# Variants of a nanobody against a bacterial CENP-V/GFA domain-containing protein

The target was a bacterial CENP-V/GFA domain-containing protein: MTTYTGSCHCGAVRFEVEAEIDHVRVCDCSICSMRGALNVRVPKENLRLLTPWEDLSLYRWGSRTAKDYFCPRCGILPFRLPSDPTPRELREGVRPFDGWAVNVRCLQGIDFDSLPVRRIHGSRIRLEPT

The starting nanobody, numbered sequentially along its chain, was: QVQLVESGGGVVQPGRSLRLSCAASGFTFSDEPSGWYRQAPGKQRELVASINLDIGLINYADSVKGRFTISRDNSKNTMYLQMNSLKPEDTAVYYCATVDLLGGRRKRYWGQGTQVTVSS

Predicted complex (target, then binder):
């Protein structure tokens, strides 16, 4: 378990993450593909914001429960809370995750190009009628 | 019009406690983040505590962690700062702040401040 320091580009958002980072995740859904993020998942308690919460802006998209936090000054999205699994995803064995997807490009001291990539096909995930 | 009014400051001896209140009008403390800041004479304003109840997370400055607790009472539209084990270095004017996104713009609002003095 390693503590990493992270920030947005302009430094207005700063945080620490405790994680064991052995791979990165790439999602092909419309918003993730536009961002080009390399993500790692960490438990909710393992991210410690060092700057005020009110200095972040929040973007929610579609009808999913995802919460995308970004720096309104420079536009960088350093971390987000991913959506809950759909009923279809639960039936297919996807488990709930109550934690952060952190953009490893925002962390110091990581050679993320050397890490294995897990590709997530989020473009194939749809909200199911209930 | 958004107004934030701090109260509960005073002069106390080291080791004692105070509870600050921040009452809001023209703005509802709901799921929007808000926080407490402080400024000692001749120093820059610094974060004390910030709360995001929508996701249940709070961050504290290292200097107050374990001693101060931020909270909110939505029925009174009031944010609180419980300050325990006060030290002389906690002496400052304390401000509450919030961000209002109504009208499509981020606008930060500050209270007028309440003085906290910790002295022997």
């Amino acid at each position: 378990m390693t503590t990493y320091t992270g920030s947005c580009h302009c430094g207005a958002v700063r945080f620490e993450v405790e994680a064991e980072i052995d791979h990165v995740r790439v999602c092909d859904c419309s918003i993730c593909s536009m961002r080009g993020a390399l993500n790692v998942r960490v438990p909710k308690e393992n991210l410690r914001l060092l700057t005020p919460w009110e200095d972040l802006s929040l973007y929610r998209w579609g009808s999913r429960t995802a919460k995308d936090y970004f720096c309104p000054r420079c536009g960088i999205l350093p971390f987000r809370l991913p959506s809950d699994p759909t009923p279809r995803e639960l039936r297919e064995g996807v488990r709930p995750f109550d934690g952060w997807a952190v953009n490893v490009r925002c962390l110091q001291g990581i050679d993320f190009d050397s890490l294995p990539v897990r590709r997530i096909h989020g473009s194939r995930i749809r909200l199911e009628p209930t | 019009q958004v107004q934030l009014v701090e109260s509960g400051g005073g002069v106390v001896q080291p080791g004692r406690s105070l509870r600050l209140s921040c009452a809001a009008s023209g703005f509802t403390f709901s799921d929007e983040p808000s926080g407490w800041y402080r400024q000692a004479p001749g120093k820059q304003r610094e974060l004390v505590a910030s709360i995001n109840l929508d996701i249940g997370l709070i961050n504290y400055a290292d200097s107050v962690k374990g001693r101060f607790t931020i909270s909110r009472d939505n029925s009174k539209n009031t944010m609180y700062l419980q300050m325990n084990s006060l030290k002389p270095e906690d002496t400052a004017v304390y401000y509450c702040a919030t961000v209002d996104l109504l009208g499509g713009r981020r606008k930060r609002y500050w209270g007028q401040g309440t003085q906290v003095t910790v002295s022997s």

All structures and shifts in binding described here were predicted computationally rather than measured.

1. For S50→M in CDR2, predicted binding to the target was far lower than for the starting design. The serine had rested against target P52 and hydrogen-bonded to target E54 and the backbone of W53. The mutant could not be placed reliably, but methionine lacks the hydroxyl and was probably too long for this polar site.

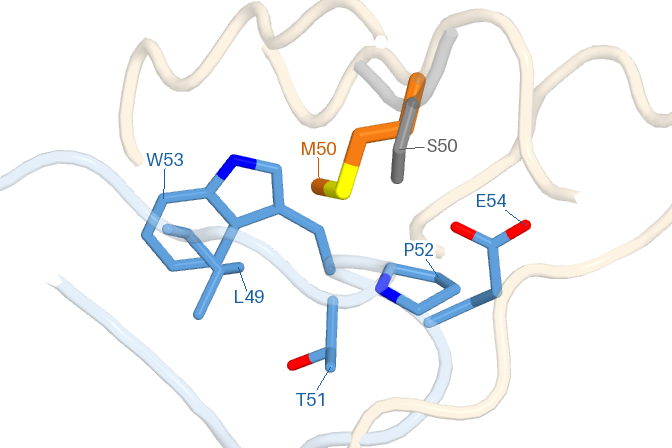
S50→M laid onto the parent's pose, with the old side chain gray, the new one orange and target L49 and T51 to E54 blue. Only one of the repeated predictions is pictured each time, with dashes for its possible hydrogen bonds; the text counts only contacts that most of the models share.

2. With I51→D and N59→V in CDR2, predicted binding strength seemed far higher than for the parent. Binder position 51 only grazed target W53 before and after. Binder N59 had touched target L49 and hydrogen-bonded to the backbones of L49 and T51, whereas valine lay against L49 and W53. This nonpolar contact was the likelier cause, although neither change was tested alone. The mutant became the parent.

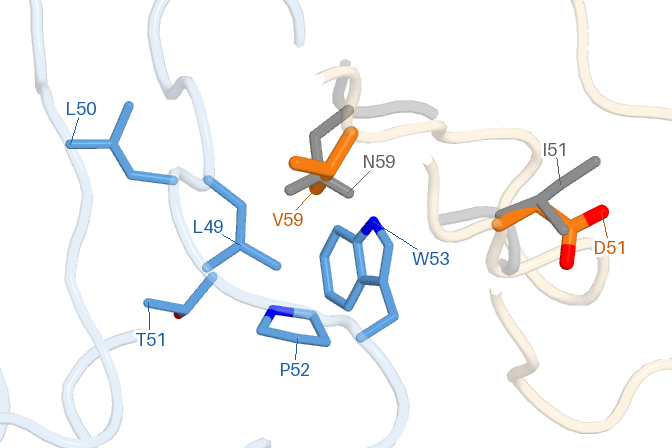
N59→V and I51→D, with target L49 to W53.

3. As for D54→W in CDR2 with A97→Y in CDR3, the nanobody was predicted to bind far worse. Binder D54 had formed a salt bridge with target R60 and touched K67, while binder A97 had brushed target E54. No dependable pose emerged, so lost charge could not be distinguished from added bulk as the cause.

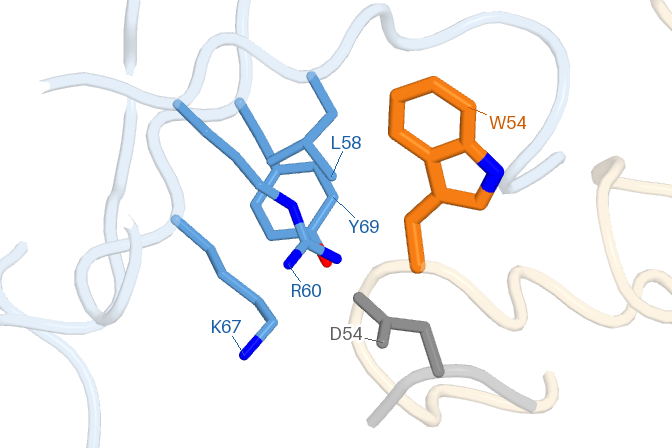
D54→W laid onto the parent's pose, with target L58, R60, K67 and Y69.

4. For V99→T in CDR3, computed binding was much lower. The valine had leaned on target E54, and the mutant's placement was uncertain. Since threonine is similar in size but replaces a methyl with a hydroxyl, the position appeared to need nonpolar character.

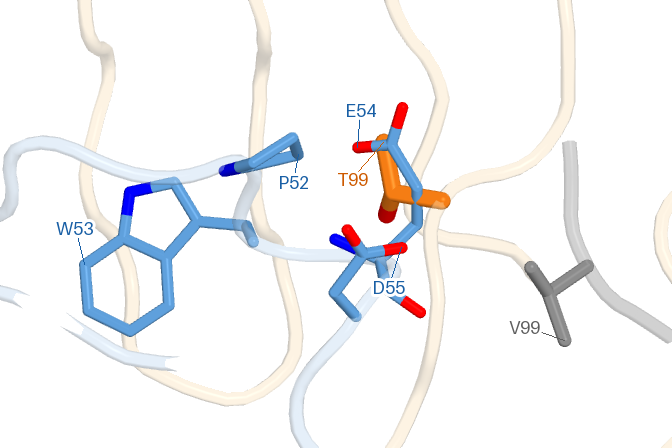
V99→T laid onto the parent's pose, with target P52 to D55.

5. Modelled binding strength for the mutant with D51→I and I58→S seemed higher than for the parent. Both CDR2 positions made only marginal contact with target W53 before and after, so the contacts did not explain the gain. Both changes were carried forward, restoring the original isoleucine at position 51.

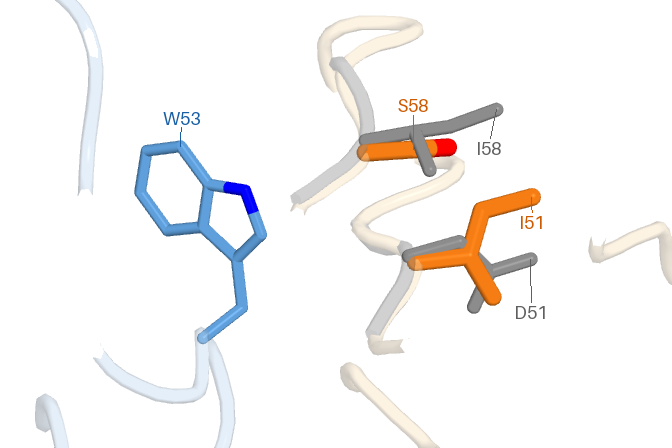
D51→I and I58→S, with target W53.

6. With N52→K and V59→L, the nanobody ended up binding far worse in the prediction. Binder N52 had lain against target W53 and hydrogen-bonded to Y69, and binder V59 had contacted target L49. The mutant had no trustworthy pose. Either longer side chain might have crowded the interface, and lysine might also have forfeited the hydrogen bond.

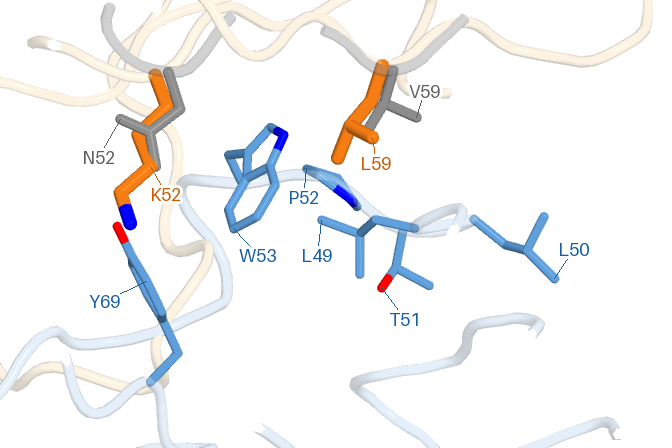
N52→K and V59→L laid onto the parent's pose, with target L49 to W53 and Y69.

7. For G56→D with V59→N, predicted binding was lower. Binder position 56 made no consistent target contact as either residue. Binder N59 kept the contact with target L49 and recovered its hydrogen bonds to the L49 and T51 backbones, while binder D54 gained a salt bridge with target K67. A decline despite these polar contacts agreed with a preference for valine at 59, though replacing the flexible glycine could also have strained CDR2.

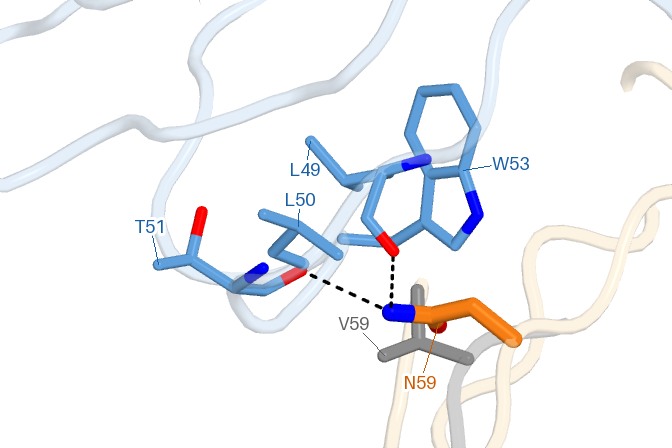
V59→N, with target L49, L50, T51 and W53.

8. Computed binding strength for the CDR3 mutant R106→Q seemed lower than for the parent. The arginine had hydrogen-bonded to the backbone of target E54, whereas glutamine bonded to target S57. The long, positive side chain probably better suited the acidic helical segment carrying target E54 and D55.

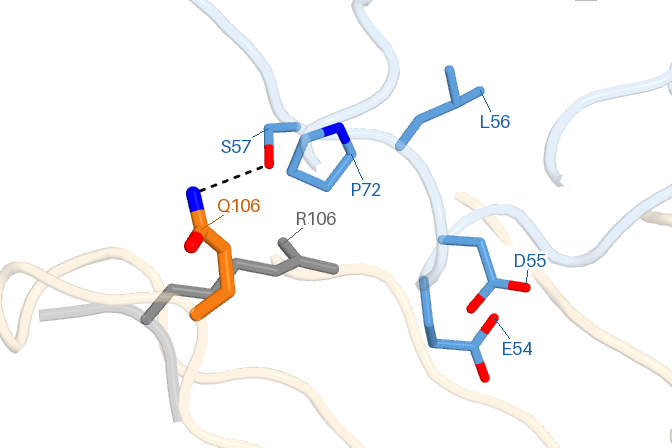
R106→Q, with target E54 to S57 and P72.

9. As for S34→H in CDR1 with I55→V in CDR2, the nanobody was expected to bind worse. Binder position 34 only skimmed target E54 in either form. Binder I55 had nestled among target W53, K67, Y69, L81 and W100; valine kept the backbone hydrogen bond to target K44 but no longer reached K67 or W100. Binder L57 gained a backbone hydrogen bond to target W53. An underfilled hydrophobic pocket was a plausible cause, though the histidine could not be excluded.

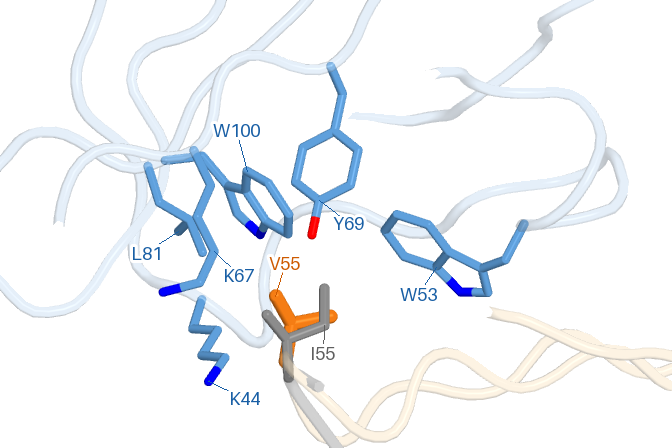
I55→V, with target K44, W53, K67, Y69, L81 and W100.

10. For I55→D with S58→A, modelled binding was far lower. Aspartate kept none of the isoleucine's contacts, while binder position 58 stayed at the fringe of target W53. Binder D54 lost its salt bridge with target R60, although the backbone of binder L57 gained a hydrogen bond to target W53. Offering a charge to a largely hydrophobic pocket was probably the more damaging change.

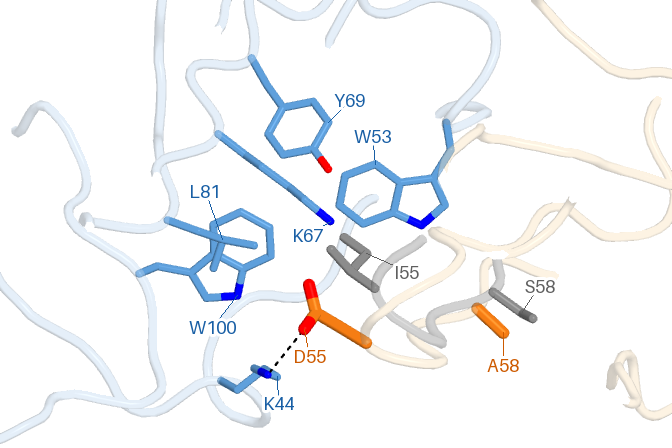
I55→D and S58→A, with target K44, W53, K67, Y69, L81 and W100.

11. Predicted binding strength for D54→W alone seemed lower than for the parent. Tryptophan spread over target L58, R60 and K67 but gave up the salt bridge with R60, suggesting that this basic patch favored an opposite charge over a large surface. The decline was milder than in mutant 3, hinting that A97→Y had added harm there, although the parents differed.

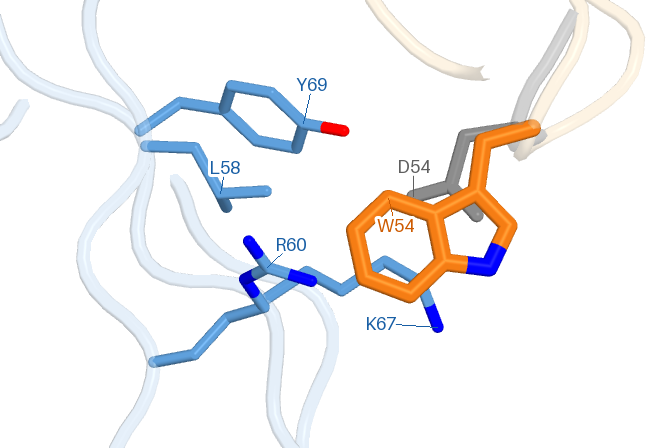
D54→W, with target L58, R60, K67 and Y69.

12. With P33→R in CDR1, the nanobody ended up with far worse predicted binding. Arginine retained the proline's contacts with target W53 and E54 and added a hydrogen bond to the target L56 backbone, while binder I55 lost contact with target Y69. These differences hardly explained so large a fall; the bulk or charge may have been poorly accommodated.

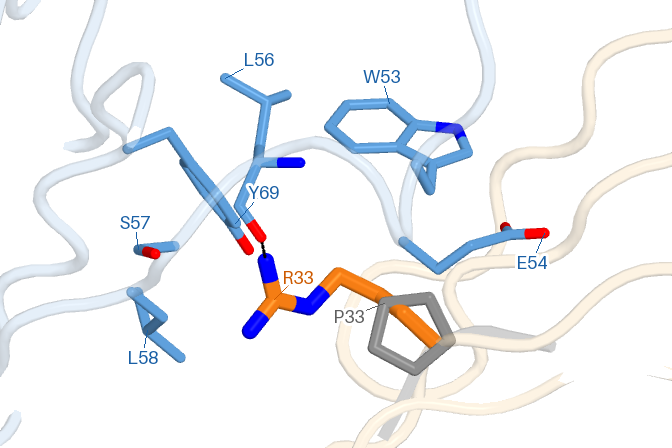
P33→R, with target W53, E54, L56 to L58 and Y69.

13. For P33→A, computed binding was higher. Alanine, like proline, sat against target W53 and E54. Binder D31 gained contact with target L58 and a salt bridge with R60, and binder D54 gained one with target K67. Binder I55 lost its backbone hydrogen bond to target K44 and its contact with Y69. A small residue without proline's ring may have let CDR1 settle nearer the basic patch. The change was carried forward.

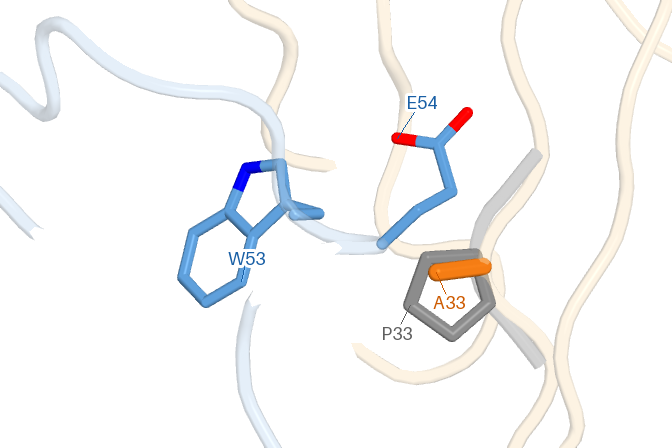
P33→A, with target W53 and E54.

14. Expected binding strength for the CDR3 mutant G104→K seemed level with the parent. Glycine had scarcely touched target S57 and F70, and lysine found no lasting partner, perhaps because it faced solvent. A hydrogen bond between the backbones of binder G103 and target L58 disappeared without evident cost. The parent was retained.

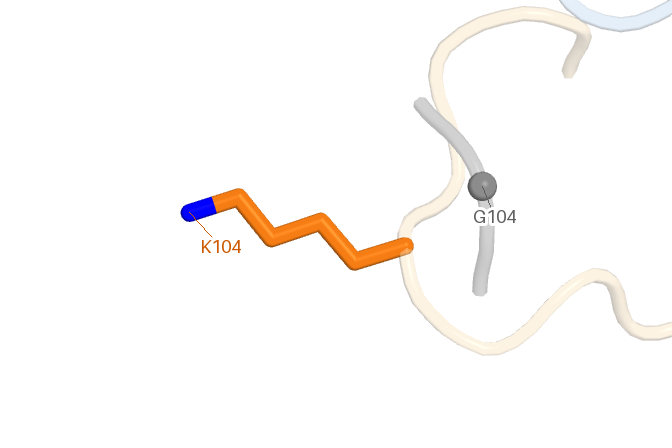
G104→K, with the parent laid onto the mutant's pose and no target residue near enough to be drawn.

15. As for S50→V with R106→T, the nanobody was predicted to bind far worse. Binder S50 had touched target P52 and hydrogen-bonded to E54 and the W53 backbone, while binder R106 had bonded to target S57 and the backbones of E54, D55 and L56. The mutant could not be positioned with confidence. Valine lacks serine's hydroxyl and threonine lacks arginine's reach and charge, so either change or both could have been responsible.

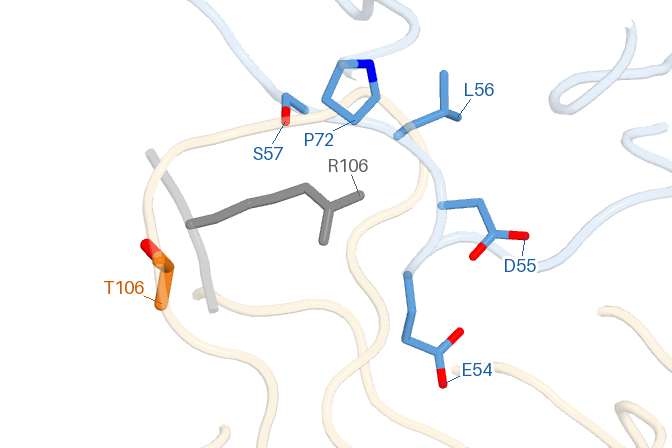
R106→T laid onto the parent's pose, with target E54 to S57 and P72.

The best design was mutant 13, which differed from the start by P33→A, I58→S and N59→V. Its interface was modelled with confidence, and its predicted binding was far better than that of the starting design. Its sequence was: QVQLVESGGGVVQPGRSLRLSCAASGFTFSDEASGWYRQAPGKQRELVASINLDIGLSVYADSVKGRFTISRDNSKNTMYLQMNSLKPEDTAVYYCATVDLLGGRRKRYWGQGTQVTVSS

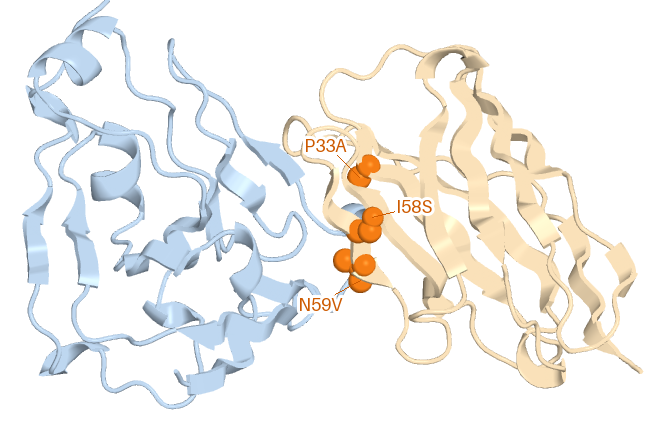
The final complex, with the target pale blue, the binder pale orange and the side chains that differ from the start as orange spheres.

Overall, the predictions favored a binder that enclosed target P52, W53 and E54 with compact side chains: alanine at 33, a hydrogen-bonding serine at 50, a nonpolar valine at 99 and probably asparagine at 52, supported by framework Y37 and L47. Paired changes also pointed to isoleucine at 55 for the pocket around target W53, L81 and W100, and to valine at 59 against target L49. Charge was best matched locally, with binder D31 facing target R60, binder D54 facing target R60 and K67, and binder R106 and R108 facing target E54 and D55. The predictions disfavored long side chains at 33 and 50, a hydroxyl at 99 and loss of charge at 54 or 106, and, less certainly, a shorter or charged residue at 55.